# Designing an antibody Fv against SdhE

The target is the FAD assembly factor SdhE from a Rhodospirillaceae bacterium.

Target sequence: MGETEEDLRRRLYYQAAHRGMKESDLLLGTFAKVHLPRFDATQLAEFDRLLQLQDRDILYWRLGQEPLPPEHDGPVMRLLLAFTLVAGFSISEKR

Starting heavy and light chains, each numbered sequentially: VH: EVQLVESGGGLVQPGGSLRLSCAASGFSLSLQLMHWVRQAPGKGLEWVASITTVFGSTSYADSVKGRFTISADTSKNTAYLQMNSLRAEDTAVYYCARNTSIGLDYWGQGTLVTVSS VL: DIQMTQSPSSLSASVGDRVTITCRASQSNPKNVAWYQQKPGKAPKLLIYSATILHSGVPSRFSGSRSGTDFTLTISSLQPEDFATYYCQQLKGLTATFGQGTKVEIK

Predicted structure:
């Protein structure tokens, strides 16, 4: 791997916060801000793969509108699906 | 702590209107799927309406289409059910509930709507 | 339109009995089926989601299964606190359809 763990965290936060869709930016950006500092190398690798998925699918799974496929069921995905946005958090702070 | 509190129920005559509120605390209504589910006395659960800010979508049971309107005000963290042209068969306890990847995991305690002459 | 046909509408059982409740979905490939418990004067509580997965804090005597469009809630050894009404529910899109309910009574 050619990037440091610090560089990886920075890249993943950027990718999570800049999805190009307001709903995904808020969810994934906020999730990354809370969790990325605490992820180990395995969790960082899972999150990197998770960010390659379609935002629409992630949102549907999180809302319970579609069941999570077993091939995407992992510890980081479970954290994301259970992640609760706290009232008062501004969506504009995620830009 | 996650909480949902319904209010606005009461006694109303047929043809009348009521607006129910569902105040959420401990989580943001943004990016949530919220339902209104009602239960007539001695009867089962009946889904009424749903709203989510994800893709700006609402849905209604056939029994209430055209009469009820669901909405949400994320700045007040509150969902609403506007009920017009009320009928006796709309008499029920009305619950609001949050839907997540695991289903309707939190419910309010309900608010009673009685439609009677 | 989705319909969830639940049976039986009521049953009587003793503590320690095995109880089985069935729910049939009207659509050919149903997804996201959940089971709820409701006690008088209380809001429903989630028991099982995705047909088979126990919600956190739900005793292991509860289980869910699926065969095609048929969904089953089983209580392997009924306890006094399990006397309640049970509902199956399916989410499709934004629509949350409930079964008619099954009242589980003592005796």
């Amino acid at each position: 791997m050619g990037e440091t763990e610090e560089d990886l965290r920075r890249r993943l936060y950027y990718q999570a916060a800049h999805r190009g869709m307001k709903e995904s930016d808020l969810l994934l950006g906020t999730f990354a801000k809370v969790h990325l500092p605490r992820f180990d190398a395995t969790q960082l690798a899972e999150f990197d793969r998770l960010l390659q998925l379609q935002d629409r699918d992630i949102l549907y799974w999180r809302l319970g509108q579609e069941p999570l496929p077993p091939e995407h069921d992992g510890p980081v995905m479970r954290l994301l699906l259970a992640f609760t946005l706290v009232a008062g958090f501004s969506i504009s702070e995620k830009r | 702590e996650v909480q949902l509190v319904e209010s606005g129920g009461g006694l109303v005559q047929p043809g009348g209107s009521l607006r129910l509120s569902c105040a959420a605390s401990g989580f943001s209504l943004s990016l949530q799927l919220m339902h209104w589910v009602r239960q007539a006395p001695g009867k089962g659960l009946e889904w009424v309406a749903s709203i989510t800010t994800v893709f700006g979508s609402t849905s209604y049971a056939d029994s209430v289409k055209g009469r009820f309107t669901i909405s949400a005000d994320t700045s007040k963290n509150t969902a609403y059910l506007q009920m017009n042209s009320l009928r006796a068969e709309d008499t029920a306890v009305y619950y609001c509930a949050r839907n997540t990847s695991i289903g309707l995991d939190y419910w309010g305690q309900g608010t009673l709507v009685t439609v009677s002459s | 339109d989705i319909q969830m046909t639940q049976s039986p509408s009521s049953l009587s059982a003793s503590v320690g009995d095995r109880v089985t409740i069935t729910c049939r979905a009207s659509q050919s490939n149903p997804k996201n089926v959940a089971w709820y418990q409701q006690k008088p004067g209380k809001a429903p509580k989630l028991l099982i989601y995705s047909a088979t997965i126990l919600h956190s804090g739900v005793p292991s005597r509860f289980s869910g299964s699926r065969s095609g469009t048929d969904f089953t809630l089983t209580i392997s050894s009924l306890q006094p606190e399990d006397f309640a009404t049970y509902y199956c529910q399916q989410l499709k899109g934004l629509t949350a359809t409930f079964g008619q309910g099954t009242k589980v009574e003592i005796k």

All structures and effects on binding here are computed, and none has been tested by experiment.

## Around the target's R62 to P67 stretch

How would you classify heavy L33R with light G93N: enhancing, neutral or detrimental? Strongly detrimental to predicted affinity. In the starting design, our first parent sequence, heavy L33 grazes target L63 and Q65, and the light G93 backbone hydrogen bonds to target Q65. The variant cannot be placed reliably on the target, so its contacts are unknown and neither mutation can be singled out.

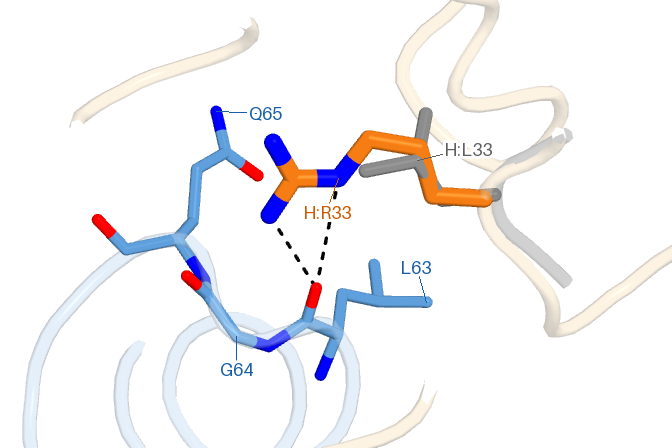
Heavy L33R beside target L63, G64 and Q65, with the old side chain gray, the new one orange and target residues blue. Dashes in these pictures mark polar contacts in a single prediction; some don't hold up in repeat predictions, and the text doesn't count them.

Should I expect heavy L33V, light N32D and light G93V to leave binding intact, or change it? Change it, much for the worse, in the prediction. In the parent sequence, light N32 hydrogen bonds to the backbone of target G64 and Q65. Aspartate lacks its amide donor, and valine restricts the backbone at light 93. Either could matter, but no dependable complex emerges to show it.

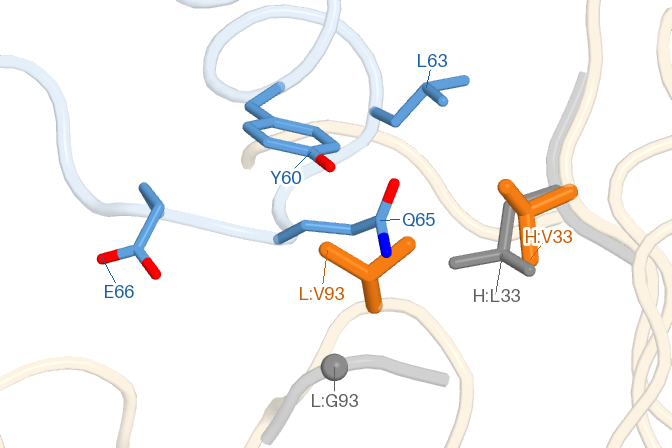
Light G93V and heavy L33V, overlaid on the parent pose near target Y60, L63, Q65 and E66.

Would heavy S28D, L33I and S101M tighten or loosen the grip on the target? Loosen it greatly, the model suggests. Heavy S28 and S101 pair backbone to backbone with target L85 and R62, respectively. New side chains could in principle preserve such bonds, and the variant's position is too uncertain to reveal what goes amiss.

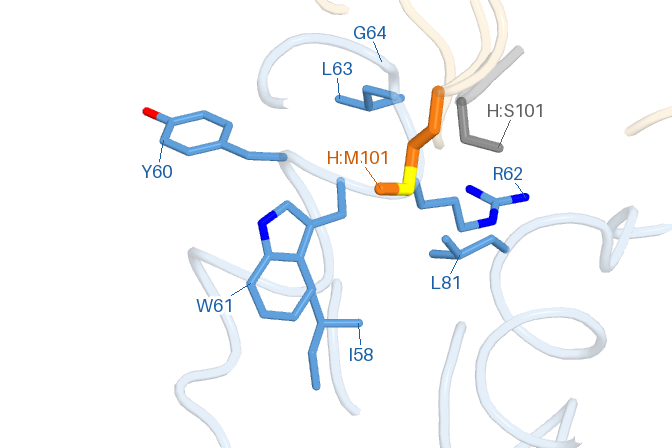
Heavy S101M, overlaid on the parent pose near target W61, R62 and L81.

Would heavy Q32Y with light K31M disrupt binding? No, predicted binding improves, and this becomes the parent sequence. Heavy Q32 only brushes target R62 and L63, whereas tyrosine hydrogen bonds to R62, plausibly thanks to its longer reach. Light M31 gives up lysine's salt bridge with target E66 but lies against E66 and P67.

Elsewhere, heavy V54 shifts from target L59 to E23, heavy F55 picks up target L63, and heavy T100 meets target R62, while heavy S28 loses its hold on target L85. The gain belongs to the pair of mutations, since neither is tried alone.

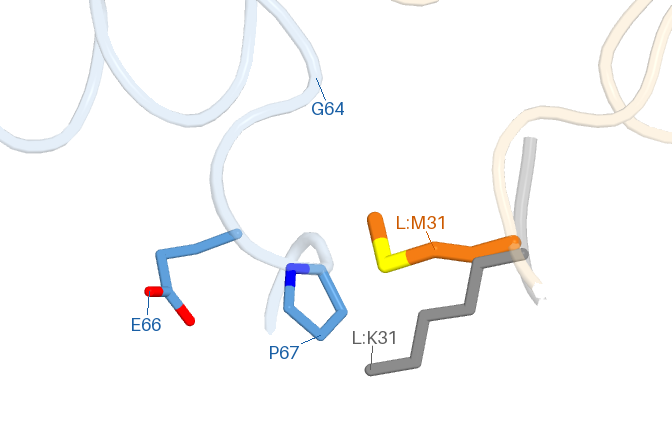
Light K31M near target G64, E66 and P67, with the old binder overlaid on the new pose.

Suppose I introduce heavy D105P and light G93L: what happens to binding? It is predicted to fall sharply, leaving no credible pose. Heavy D105 only skims target T84, but proline could distort its loop. Leucine at light 93 might disturb the backbone bond that glycine makes to target Q65.

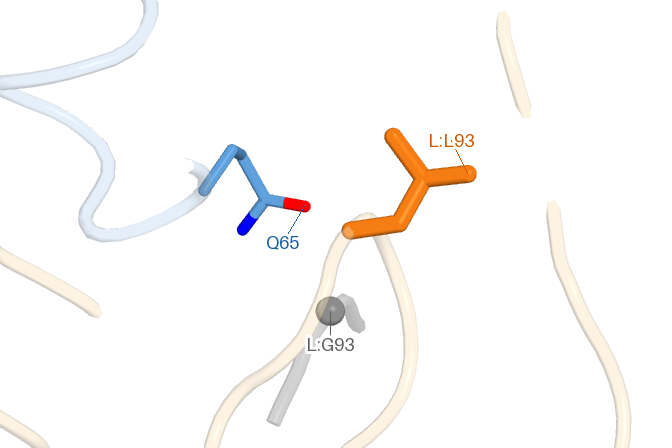
Light G93L beside target Q65.

## Heavy CDR1 and CDR2

Are heavy Y32R and V54S enhancing, neutral or detrimental together? Severely detrimental, by the computed estimate. Arginine replaces the tyrosine bonded to target R62 and may bring like charges together. Serine offers less surface than the valine resting on target E23. Both explanations are inferences, as the variant has no trustworthy bound structure.

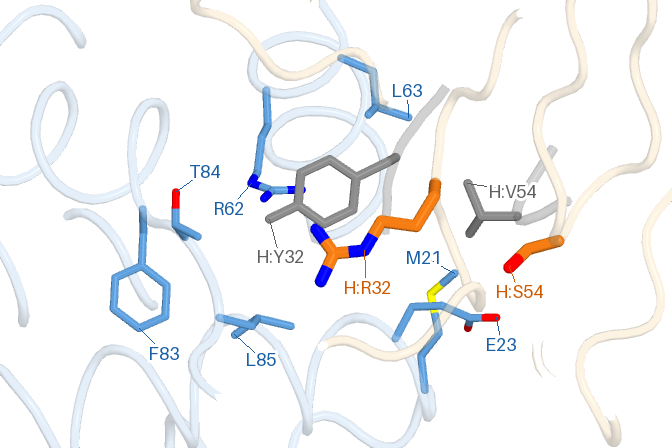
Heavy Y32R and V54S, overlaid on the parent pose near target E23, R62 and L63.

Should I expect heavy S30T with L33F to change binding? Yes, the prediction is far worse, with no settled placement. In the parent sequence, heavy S30 lightly touches target E23 and heavy L33 now sits against target L63. A rigid aromatic ring may fit poorly there. Arginine, valine and isoleucine at heavy 33 also accompany large losses, suggesting that leucine's shape matters, though none is tested alone.

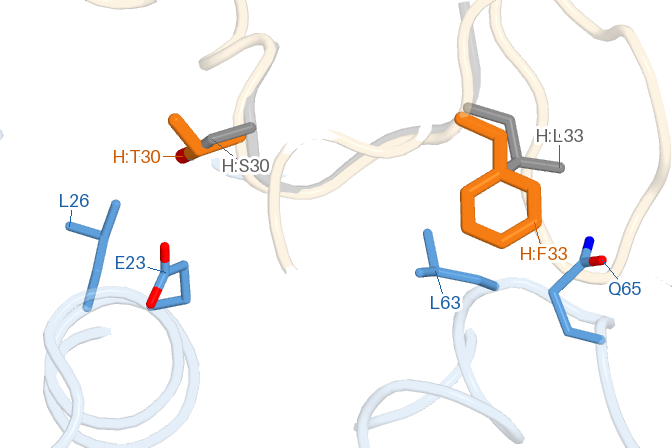
Heavy L33F and S30T with target E23, L26, L63 and Q65.

Would heavy S30T with F55H tighten or loosen the grip? Loosen it considerably, according to the model. Heavy F55 nestles against target L59, Y60 and L63, while histidine keeps only Y60. Heavy T30 gains contact with target E23, and heavy V54 moves from target E23 to L63. The likely cost is covering a hydrophobic patch with a smaller, more polar ring, although threonine may contribute.

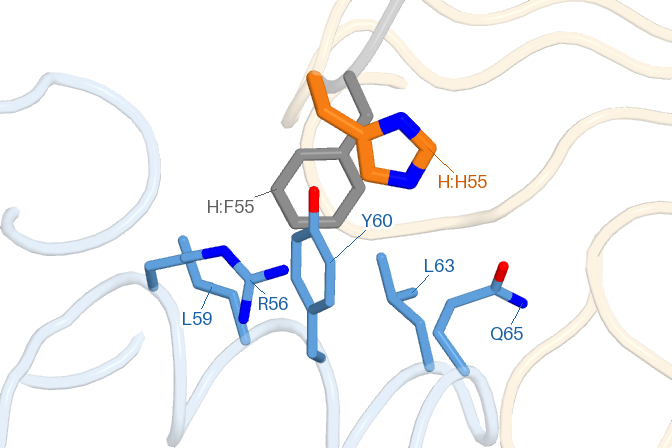
Heavy F55H beside target R56, L59, Y60 and L63.

Would heavy G26W, heavy S28G and light L94M disrupt binding? Yes, modeled binding weakens, though less drastically. Heavy 26 goes from grazing target L85 to a backbone hydrogen bond with target A87. Heavy 28 loses its faint touch on target L26, and light 94 stays at the fringe of target Q65. Heavy S30 gains target E23, but heavy L33 leaves target L63. That lost packing, or glycine's flexibility, may outweigh the new bond.

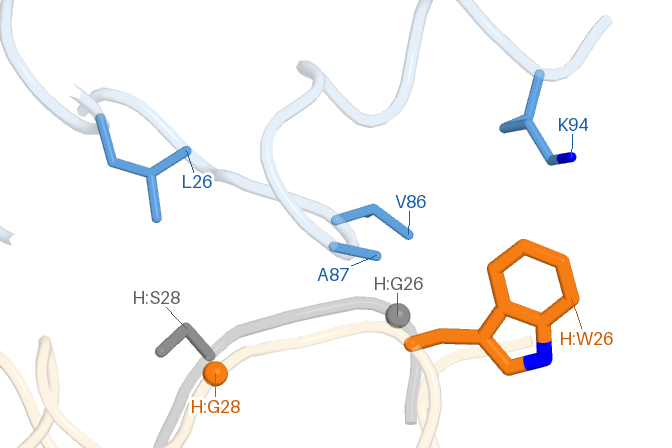
Heavy G26W and S28G with target L26, V86, A87 and K94.

## Around target L63, E23 and L26

If I introduce heavy T52A and light L91Q, what happens to binding? Predicted binding increases, and both mutations join the parent sequence. Light L91 by now only skirts target L63, G64 and Q65. Glutamine hydrogen bonds to the target L63 backbone and rests against G64, so an amide seems to suit this exposed backbone better than a hydrocarbon. Heavy A52 gives up threonine's marginal contact with target L63, and its share of the gain is unknown.

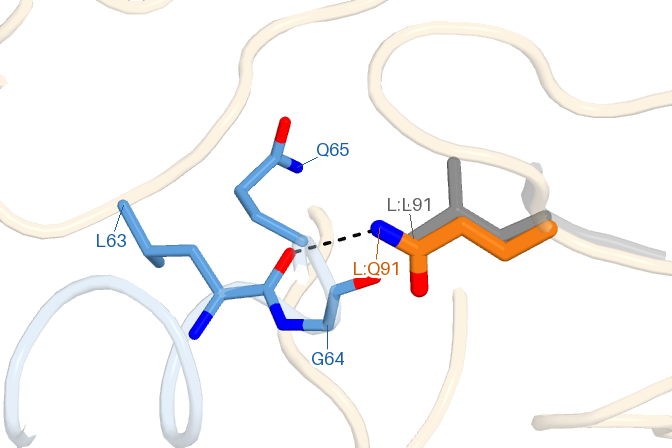
Light L91Q beside target L63, G64 and Q65.

How would you classify heavy L31W with V54N: enhancing, neutral or detrimental? Highly detrimental to expected affinity. Heavy L31 fits among target E23, L26, L27 and L85, and its backbone bonds to target R62. Tryptophan may be too large for that space, while asparagine makes the heavy 54 contact with target E23 more polar. The model finds no convincing arrangement in which to check either idea.

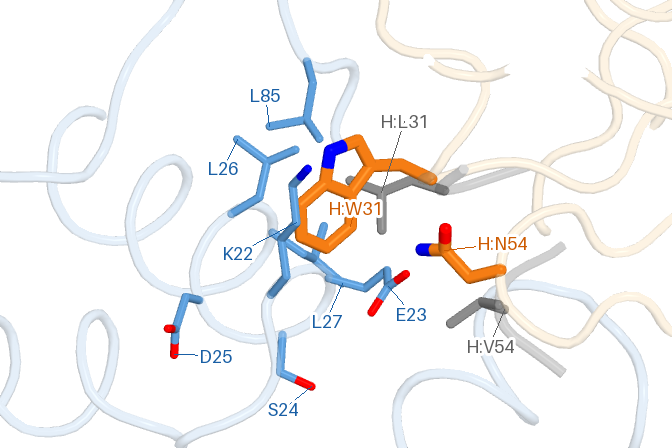
Heavy L31W and V54N, overlaid on the parent pose near target E23, L26, L27 and L85.

## The CDR3 loops

Should I expect heavy I102W with light L94T to leave binding intact? No, it is predicted to become much worse. Heavy I102 leans on target A82. Tryptophan keeps that contact, adds packing with target L81 and bonds to its backbone, while light 94 remains peripheral to target Q65. However, heavy L33 loses target L63, and light Q91 loses its packing against target G64. The bulky ring may gain local contacts at the expense of the wider fit.

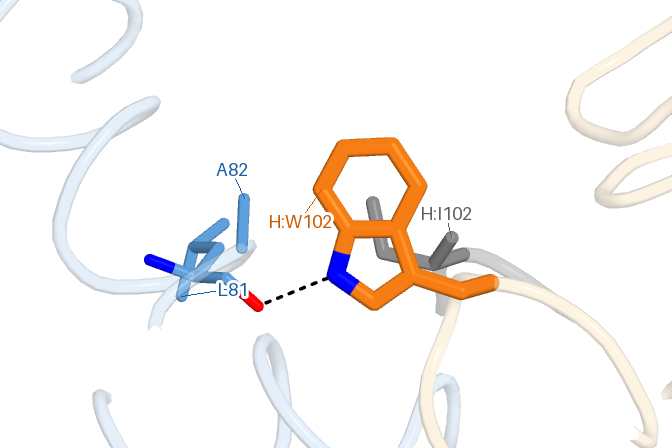
Heavy I102W beside target L81 and A82.

Would heavy F27I with light G93L tighten or loosen the grip? Loosen it sharply in the prediction, with no reliable complex. Heavy F27 hardly reaches target L85 and A87, though it may support its own loop. Light G93 supplies the backbone bond to target Q65. Every replacement of this glycine accompanies a large loss, hinting at little room for a side chain, but other mutations are always present.

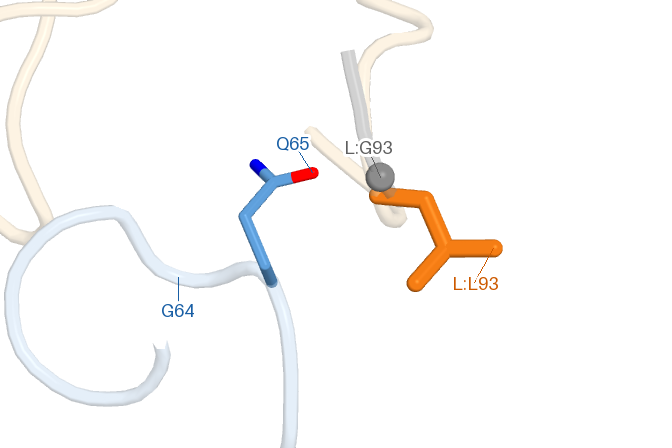
Light G93L beside target G64 and Q65.

Would heavy I102L with light L94R disrupt binding? No, computed binding looks about the same, and the parent sequence is kept. Leucine meets target A82 as isoleucine does, consistent with their similar size and hydrophobicity. Light 94 still scarcely reaches target Q65. Heavy L33 and F55 both lose packing with target L63, so the contacts do not fully explain the even result.

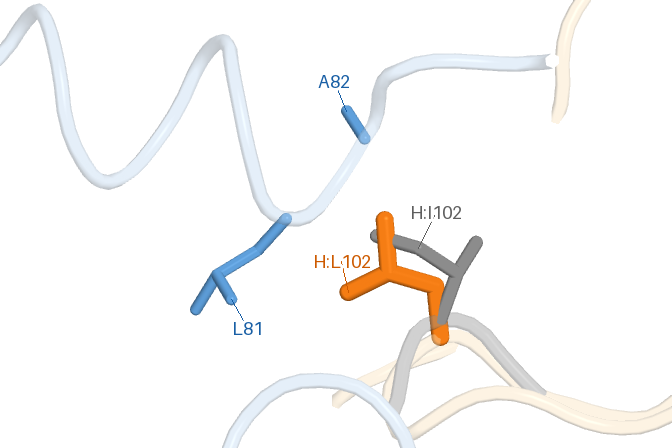
Heavy I102L beside target L81 and A82.

Suppose I introduce heavy N99S, S101Q and I102M: what happens to binding? It is predicted to increase, and all three mutations are kept. Heavy Q101 retains serine's backbone pairing with target R62. It trades a further bond to that residue for packing against it, and reaches the backbone of target L81 with a hydrogen bond.

Heavy M102 keeps the contact with target A82, and heavy 99 stays marginal to target L63. Heavy S30 gains target E23 and heavy T100 gains target L63, while light Q91 loses packing with target G64. Glutamine's reach is a plausible contributor, but it is not isolated.

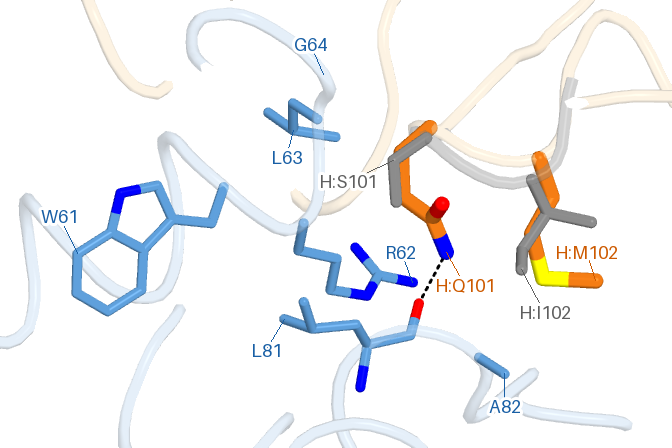
Heavy S101Q and I102M with target R62, L63, L81 and A82.

## The whole interface

The best design carries heavy Q32Y, T52A, N99S, S101Q and I102M with light K31M and L91Q. Its predicted binding is far better than the starting design's, and its interface is modeled with confidence.

Final sequence: VH: EVQLVESGGGLVQPGGSLRLSCAASGFSLSLYLMHWVRQAPGKGLEWVASIATVFGSTSYADSVKGRFTISADTSKNTAYLQMNSLRAEDTAVYYCARSTQMGLDYWGQGTLVTVSS VL: DIQMTQSPSSLSASVGDRVTITCRASQSNPMNVAWYQQKPGKAPKLLIYSATILHSGVPSRFSGSRSGTDFTLTISSLQPEDFATYYCQQQKGLTATFGQGTKVEIK

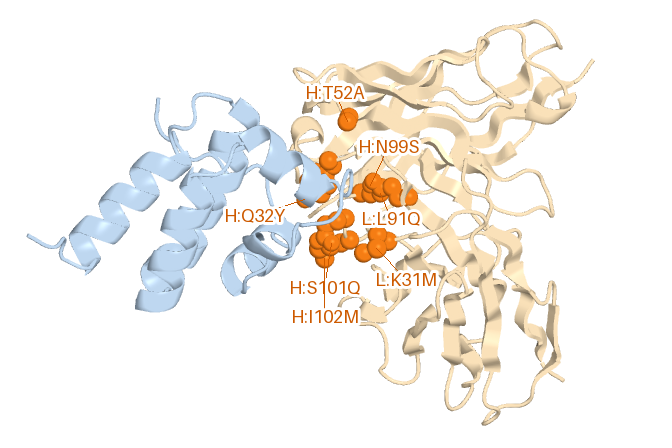
The final complex, with the target pale blue, the binder pale orange and side chains that differ from the start as orange spheres.

The predictions favor hydrophobic side chains against the target's helices: heavy L31 at target L26 and L27, heavy L33 at target L63, and heavy F55 across target L59, Y60 and L63. Heavy V54 rests on target E23, and a medium-sized hydrophobic residue at heavy 102 suits target A82.

They also favor amides where the target offers backbone, with light N32, light Q91 and heavy Q101 bonding to target G64, L63 and L81, respectively. Light G93 holds target Q65 through its own backbone. Heavy Y32 and light M31 are favored as a pair, although the tyrosine's bond to target R62 is not evident in the final model.

The changes to avoid, all judged from combined mutations, are replacing heavy L33 or light G93, putting tryptophan at heavy 31 or 102, placing arginine at heavy 32, and making heavy 54 or 55 more polar.